Client: How can a minibinder hold on to a site where greasy loops and aromatic rings sit among arginines and exposed backbone? The target is a NUDIX domain-containing protein from Acidimicrobiia.

Target sequence: MTPPLRIRRAARALLLDSDDRVLLVRFEFPTATVWATPGGGQEPGEDDEATLRRELREELGLADVDIGPLVWMRRHVVPFLDGSWDGQRDHIYLVRTAPFEPAPMLSWEELRAERLHELRWWTVDELCSVPVTTHFAPRTLPSLLADLIRDGVPETPIETGI

Starting binder: SEYEYDLSEEQEEAARELYDEMLEKGEISEDKISFDKFAYIISNFLEAFDLEDPKESIESINAFKKR

The two are predicted to dock like this:
């Protein structure tokens, strides 16, 4: 009998300001740049809300936000290199905020150890104008965000793909 | 095998070299990560981010999974 897959739970924010700009986190590869939603993996004893509040404080210095509805879900069944997990399930919540300047609680040395290189506010037009070497996670984030801005919060969360 | 992957012959050779190097350096362990499992991870990463070369930064793979 094959043991069940061990899927790590993660919570992330689709973090929008009053002008519908989204805050993303940059990761760098030698031949590619990837921008992703802020957030991270659940720790023992946490639910999604606790996870997300901890991660937003650590990565952005952002506290006391209203966590909105779950809008997107991302499931990626690819094992972790340390053998700890067989995949990850991301729950991505809409978080609307007043404008702010990100001020991570972690130092930039600590952030780079977690592979975070940059934080940036993006408009939808900017997301749609990137060169071919710039990617997003979820991969279709520009169109997903454009749809959400045009149509509002979906009645059921969208399965994004990778 | 429970880990099926889609790599070219050149990509698989590069993945094998990287795997052996990481084992020698103690960065992964064979009892937790077989080569088939490693190659599956690499192939999914390459496809997900439209990359060609398995030897490019392996440290970034874990950043996306842990976040």
């Amino acid at each position: 009998m094959t043991p069940p897959l061990r899927i790590r739970r993660a919570a992330r924010a689709l973090l929008l300001d009053s002008d519908d700009r989204v805050l993303l986190v940059r990761f760098e590869f030698p031949t590619a740049t990837v921008w992703a939603t802020p957030g991270g993996g659940q720790e023992p004893g946490e639910d999604d809300e606790a996870t997300l509040r901890r991660e937003l404080r650590e990565e952005l210095g952002l506290a006391d936000v209203d966590i909105g509805p779950l809008v997107w879900m991302r499931r990626h069944v690819v094992p972790f290199l340390d053998g700890s997990w067989d995949g990850q399930r991301d729950h991505i919540y809409l978080v609307r905020t007043a404008p702010f300047e990100p001020a991570p609680m972690l130092s930039w040395e600590e952030l780079r150890a977690e592979r975070l290189h940059e934080l940036r506010w993006w408009t939808v037009d900017e997301l749609c104008s990137v060169p071919v070497t710039t990617h997003f996670a979820p991969r279709t984030l520009p169109s997903l965000l454009a749809d959400l801005i045009r149509d509002g919060v979906p009645e059921t969360p969208i399965e994004t793909g990778i | 095998s429970e880990y099926e992957y889609d790599l070219s012959e050149e990509q698989e050779e590069a993945a094998r070299e990287l795997y052996d190097e990481m084992l020698e350096k103690g960065e992964i362990s064979e009892d937790k990560i077989s080569f088939d499992k490693f190659a599956y991870i690499i192939s999914n990463f390459l496809e997900a981010f439209d990359l060609e070369d398995p030897k490019e930064s392996i440290e970034s793979i874990n950043a996306f999974k842990k976040r």

Consultant: Every structure and change in binding here is a computed prediction, with no measurement to confirm it. Initially, binder helix 2 lies along the target loop from V77 to L81 and reaches target H135 and R139. Helix 3 meets target F27 and F29.

Client: What does A48Q do in helix 2?

Consultant: It is predicted to be beneficial and becomes the current lead. Glutamine keeps alanine's backbone hydrogen bond to target R139 and adds one to target H135. Since both use the binder's backbone, the side chain may help indirectly, by adjusting how the helix sits.

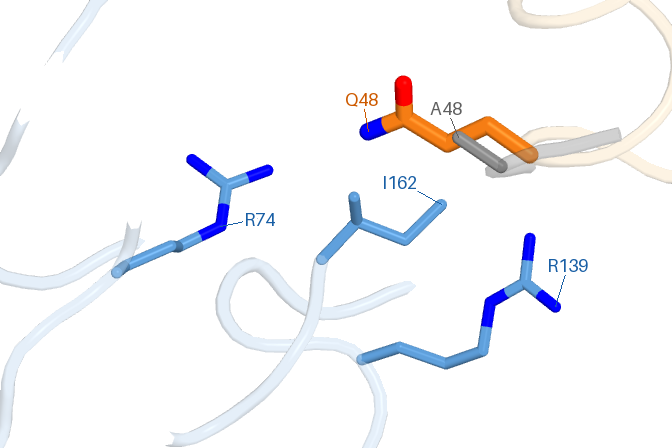
A48Q near target R74, R139 and I162, with the old side chain gray, the new one orange and target residues blue. These views use one predicted model apiece and draw its polar contacts as dashes; the text follows the consensus of the predictions, so the two can differ.

Client: What about F49H/D50L, where helix 2 ends?

Consultant: The pair is predicted to be strongly deleterious. In the current lead, F49 rests against target A32, V34 and H135, with D50 also touching that histidine. The candidate has no reliable bound arrangement. A more polar ring may suit this patch poorly, but either substitution could be responsible.

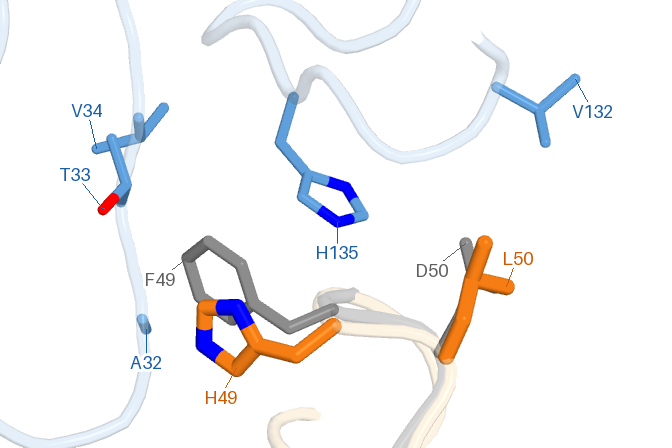
F49H/D50L overlaid on the earlier pose, with target A32, T33, V34, V132 and H135.

Client: And F38D/F64L, in helices 2 and 3?

Consultant: The predicted effect is strongly deleterious. Binder F38 touches target L81 and F64 touches target F29, but the candidate cannot be placed with confidence. Putting a charge beside leucine is plausibly costly, though the share due to F64L is unknown.

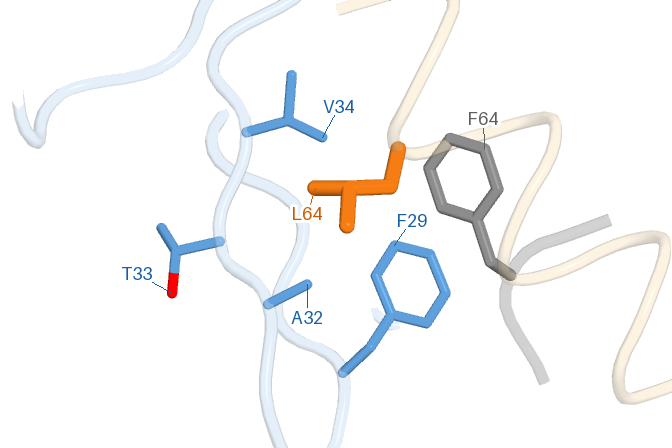
F64L overlaid on the earlier pose, with target F29, A32, T33 and V34.

Client: How does L23I/S60V fare?

Consultant: It is predicted to be strongly beneficial, and both substitutions carry forward. In helix 3, serine's hydrogen bonds to target T31 give way to valine packing against target F29. Binder F45 also gains contact with target H76, and E56 with target F29 and P30. Position 23, in helix 1, makes no lasting contact either way, so nonpolar cover for the ring is the likelier, though unproven, explanation.

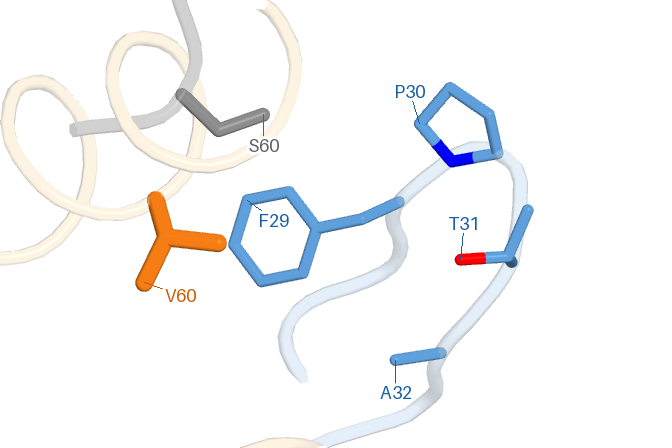
S60V with target F29, P30, T31 and A32.

Client: What happens with I33W/E47Y?

Consultant: A strongly deleterious effect is predicted. Binder loop residue I33 lies against target L81, while E47 in helix 2 makes a salt bridge and backbone hydrogen bond to target R139. No dependable pose emerges afterward. Tryptophan may crowd the loop, and tyrosine cannot replace the negative charge.

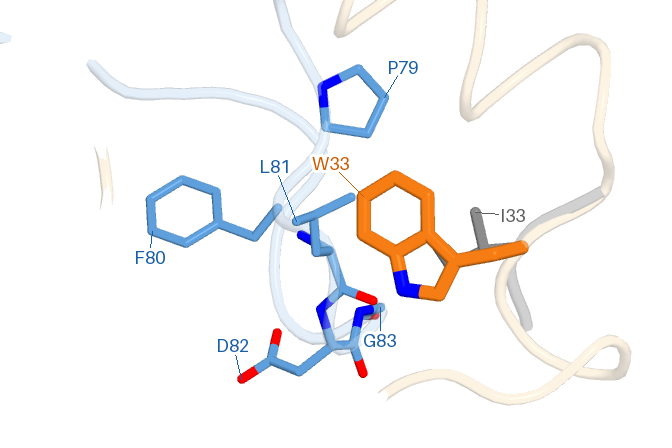
I33W overlaid on the earlier pose, with target P79 through G83.

Client: And D50N/I61L?

Consultant: This candidate is predicted to be strongly deleterious. Binder loop position 50 lets go of target H135, while position 61 in helix 3 still touches target L81. Other contacts form along that target loop, but binder I41 loses target L81, F64 loses target F29, and K66 loses target R8. Even conservative substitutions can apparently shift the whole fit.

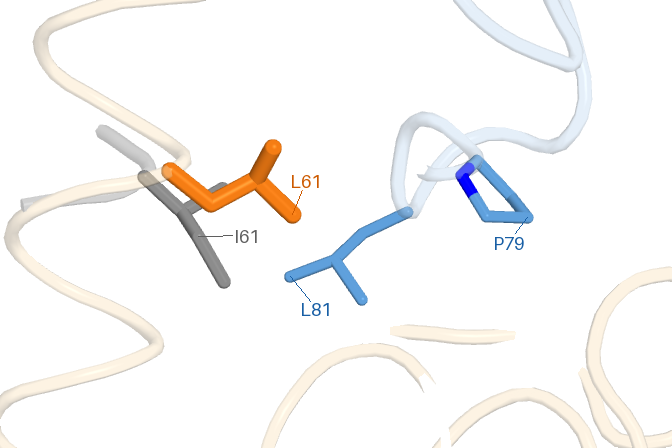
I61L with target P79 and L81.

Client: What of K37L/D50K?

Consultant: It too is predicted to be strongly deleterious. Position 37 in helix 2 still meets target P79, and position 50 still meets target H135. Binder K65 gains target F80, while K66 loses its backbone bond to target R8. These small shifts do not explain so large a penalty.

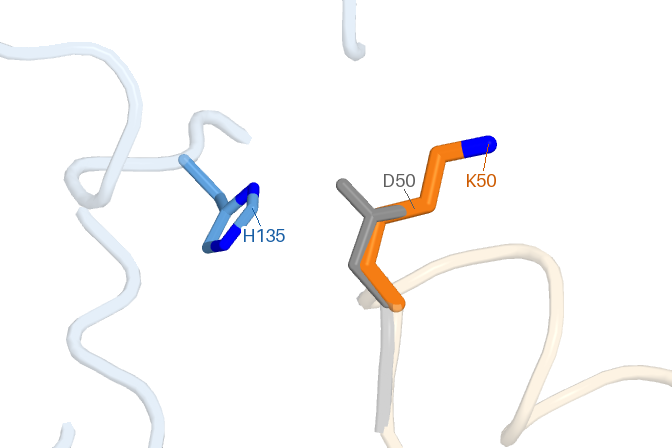
D50K with target H135.

Client: What does E59L/K65Q do in helix 3?

Consultant: The pair is predicted to be beneficial and joins the current lead. Leucine keeps the packing against target F29 and P30 but gives up a salt bridge to target R115. Position 65 exchanges a backbone bond to target R8 for hydrogen bonds to the backbone of target P79 and L81, plus contact with F80. A neutral amide, able to donate and accept hydrogen bonds, plausibly suits that loop.

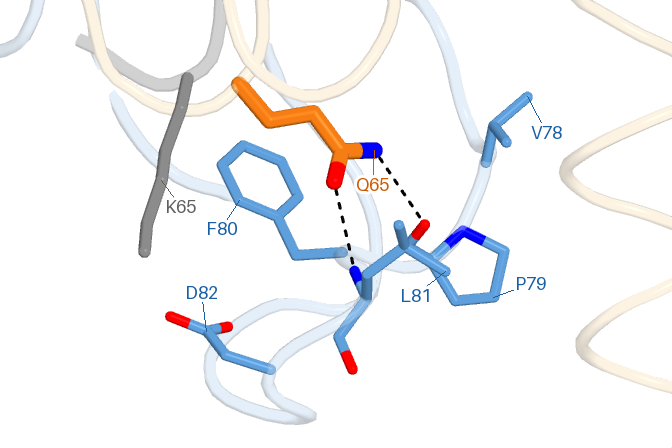
K65Q with target V78 through D82.

Client: How about I41V/F49L/A63G?

Consultant: Together they are predicted to be strongly deleterious. In helix 2, position 41 keeps target V78, P79 and L81, and position 49 keeps target V34 and H135, but glycine loses alanine's contacts with target F29 and R115. Binder E47 also releases target R139, and D50 leaves target H135. Thinner packing and a more flexible helix 3 could both contribute.

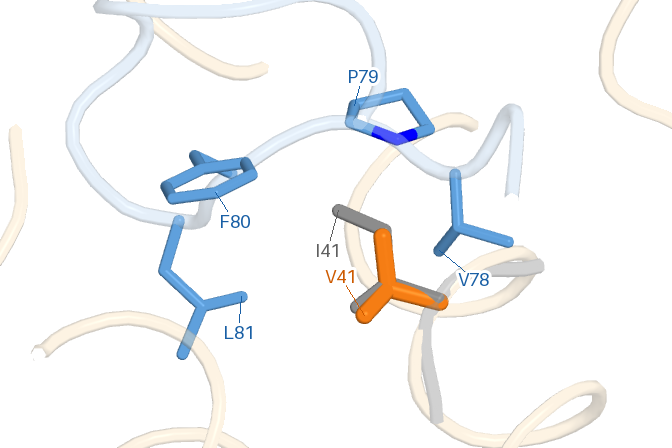
I41V with target V78, P79, F80 and L81.

Client: And S43D/F64M?

Consultant: The predicted effect is neutral, so the current lead stands. Position 43 in helix 2 has no persistent contact before or after. Methionine keeps target F27 but loses phenylalanine's contacts with F29 and V34. Binder R67 trades a bond to target G41 for one to T37, and binder E47 loses its salt bridge. The site appears to tolerate this rearrangement.

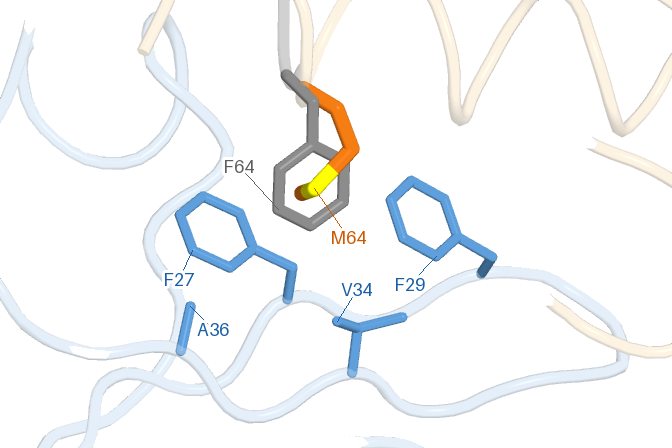
F64M with target F27, F29, V34 and A36.

Client: What comes of Q48I/Q65I?

Consultant: This pair is predicted to be strongly deleterious. Binder Q48 touches target I162 and bonds through its backbone to target R139, while Q65 meets target F80 and bonds to the backbone on either side of it. With the isoleucines, the binder's placement becomes uncertain. Their side chains cannot form hydrogen bonds, which plausibly matters at position 65, though the two effects cannot be separated.

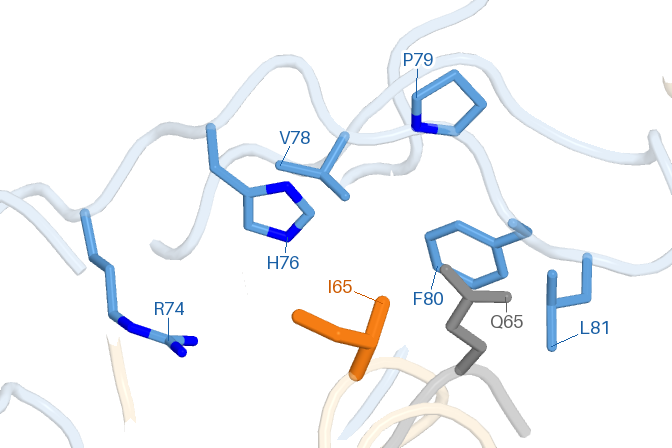
Q65I with target R74, H76 and V78 through L81.

Client: What about F45Y, in helix 2?

Consultant: It is predicted to be neutral and is not kept. Either ring lies against target H76, and binder Q48 gains a hydrogen bond to that histidine. The hydroxyl seems to fit without offering a net advantage.

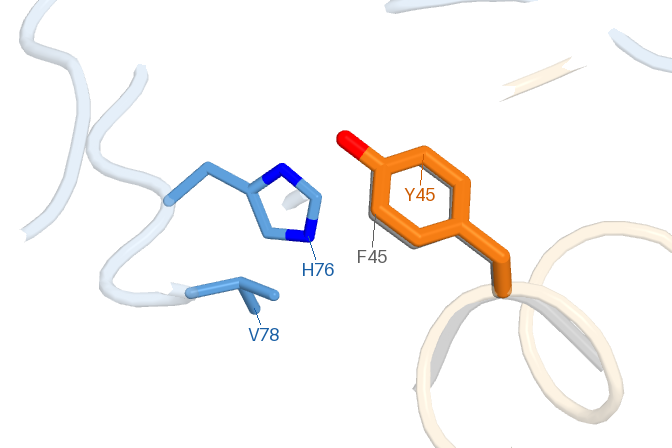
F45Y with target H76 and V78.

Client: How does K32R/Q65D compare?

Consultant: A deleterious effect is predicted. At binder loop position 32, lysine's contact with target G83 becomes hydrogen bonding to the backbone of target D82 and G83, but the arginine sits near the like charge of target R6. Aspartate at 65 keeps target F80 and L81 yet loses the bond to P79, perhaps because it is shorter and cannot donate. Binder Q48 gains a bond to target H76, while binder E47 loses its salt bridge.

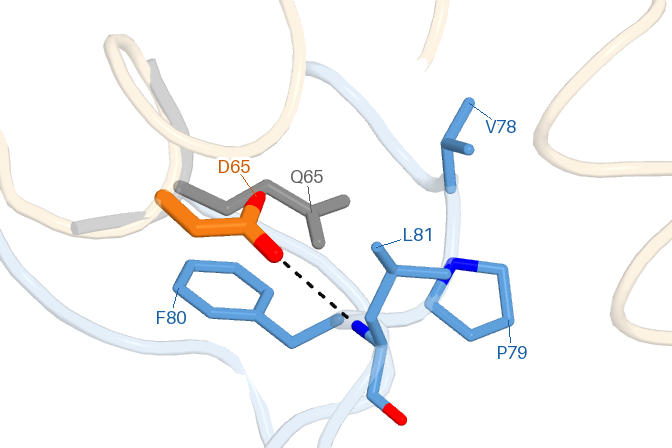
Q65D with target V78, P79, F80 and L81.

Client: And K32L/I42V/F64M?

Consultant: The trio is predicted to be beneficial, and all three enter the current lead. Leucine keeps the contact with target G83, position 42 in helix 2 stays off the target, and methionine again retains only target F27. Binder R67 gains a bond to target T37 but loses target G39, G41 and E59. These contacts do not explain the gain. Since F64M is neutral alongside S43D, its new companions may matter, perhaps by removing a positive charge near target R6.

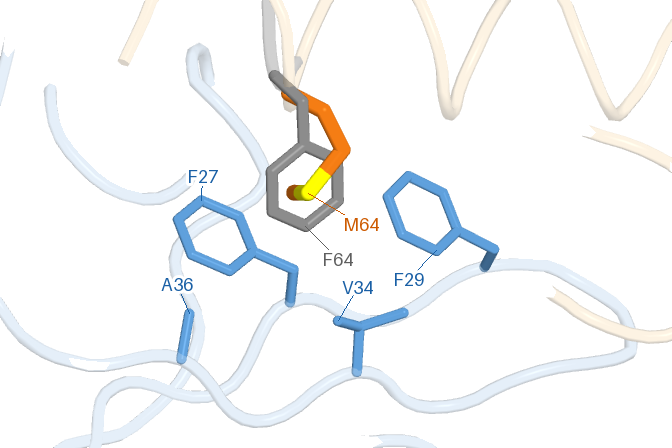
F64M with target F27, F29, V34 and A36.

Client: What does F45M/E47D/D50T do?

Consultant: It is predicted to be deleterious. Methionine loses the ring's contact with target H76, and threonine only grazes target H135. Aspartate keeps the salt bridge to target R139 and adds a backbone bond. Binder Y40 and R67 gain polar contacts, while L59 leaves target F29. The lost packing seems to outweigh the added bonds.

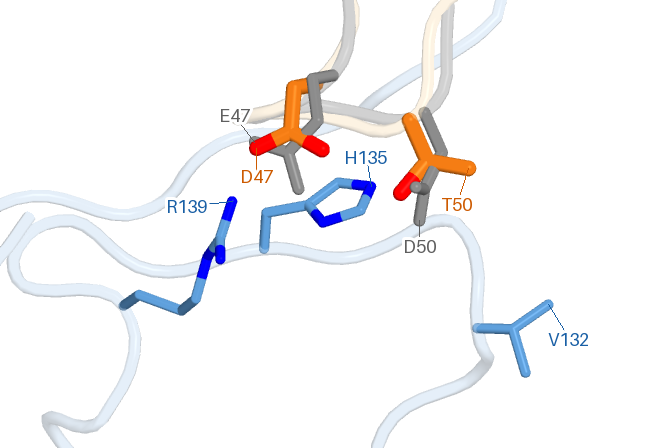
E47D/D50T with target V132, H135 and R139.

Client: What about F38I by itself?

Consultant: The substitution is predicted to be deleterious. Isoleucine hardly reaches target L81, where phenylalanine rests, and binder L32 and I33 lose target G83 and L81, respectively. The large ring probably both covers the leucine and supports the neighboring binder loop.

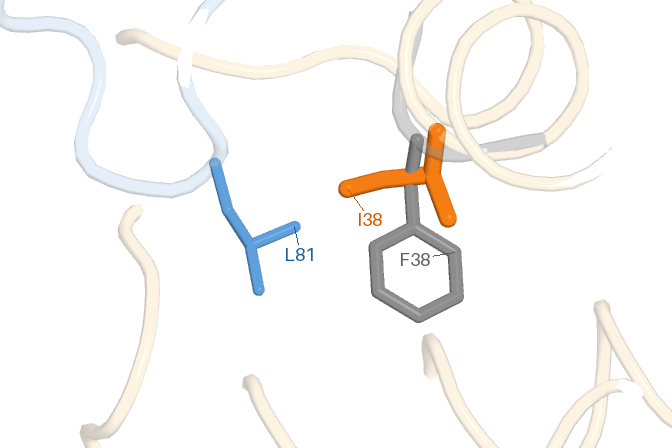
F38I with target L81.

Client: And L51F/L59Y?

Consultant: This candidate is predicted to be strongly deleterious. Binder loop position 51 goes from brushing target T31 and A32 to resting on A32, but tyrosine at 59 keeps only target P30 and loses F29. Binder D50 leaves target H135 and takes over the salt bridge to target R139 from E47, while binder E56 loses target P30. The bulkier rings may push the binder out of position.

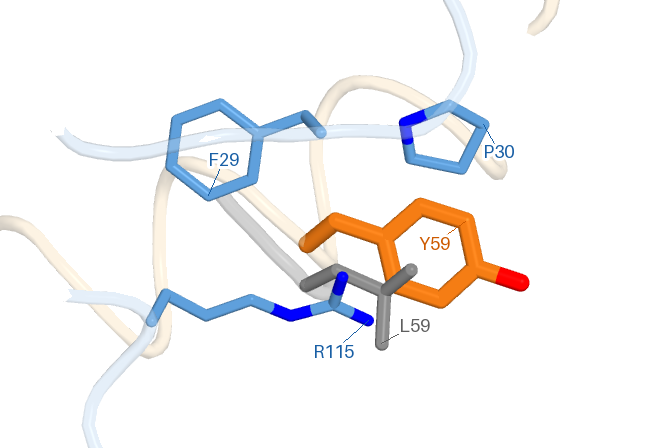
L59Y with target F29, P30 and R115.

Client: How does K37Q/E56S/V60F fare?

Consultant: The predicted outcome is strongly deleterious. Position 37 loses target P79, and serine gives up glutamate's packing against target P30 and T31 and its hydrogen bonds to T31. Phenylalanine keeps target F29 and adds A32 and V34. Binder D50 again replaces E47 at target R139, and I33 replaces L32 at target G83. The ring's wider reach may crowd the site, or simply fail to repay the losses.

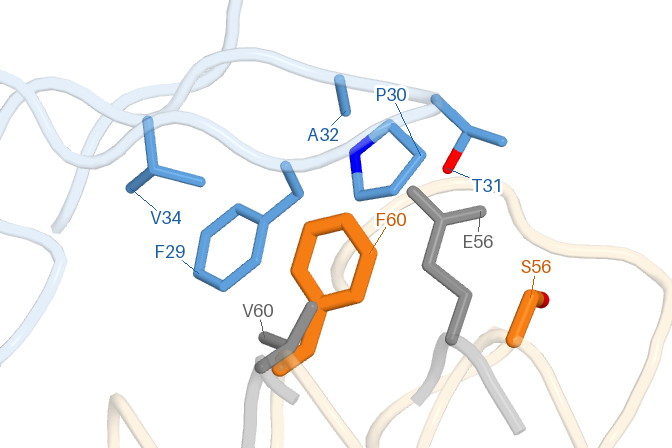
V60F/E56S with target F29, P30, T31, A32 and V34.

Client: What about E56V/I58L/V60I, all in helix 3?

Consultant: They are predicted to be deleterious. Valine at 56 keeps target P30 but loses every contact with T31. Position 58 still just skims target L81, and position 60 still meets target F29. Binder Y40 loses target V78, and binder E47 and Q48 both release target R139. The missing polar contacts are a plausible cause.

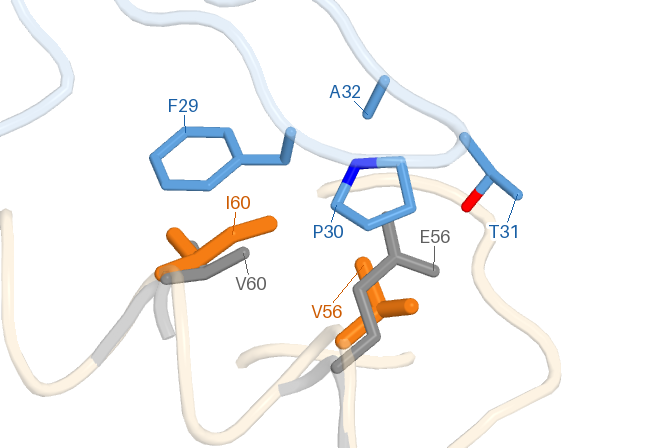
E56V/V60I with target F29, P30, T31 and A32.

Client: Which design comes out best overall?

Consultant: It is the one carrying L23I/K32L/I42V/A48Q/E59L/S60V/F64M/K65Q. It is predicted to bind far better than the starting binder, with a confidently modelled interface.

Final binder: SEYEYDLSEEQEEAARELYDEMIEKGEISEDLISFDKFAYIVSNFLEQFDLEDPKESILVINAMQKR

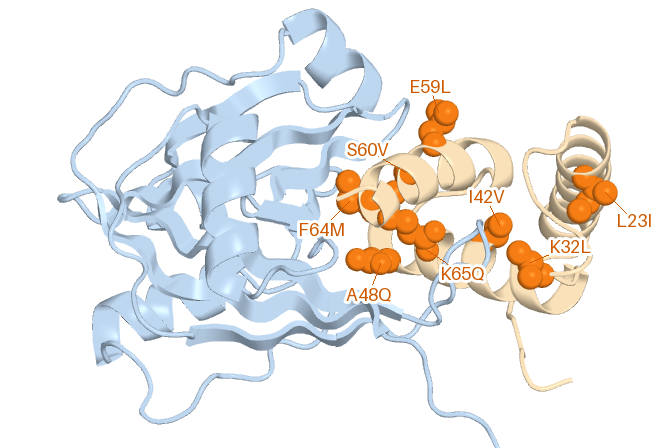
The final complex, with the target pale blue, the binder pale orange and side chains that differ from the start as orange spheres.

Client: So what does this target want from a binder?

Consultant: The predictions favor nonpolar cover for target V78, P79 and L81, supplied by binder I33, Y40, I41, I61 and a large ring at 38. Beside them, glutamine at 65 satisfies the loop's exposed backbone. Around target F29, they favor modest aliphatic side chains at binder 59, 60 and 63, with E56 hydrogen bonding to target T31, while methionine or phenylalanine at 64 serves for target F27. Toward the end of helix 2, they favor an aromatic at 45 against target H76, an acid at 47 facing target R139, glutamine at 48, and F49 and D50 against target H135.

They disfavor shrinking position 38. They also disfavor candidates with bulky rings at 33, 51, 59 or 60, or without E56, Q65, F49 or D50, although those substitutions come in combinations, so individual blame is uncertain.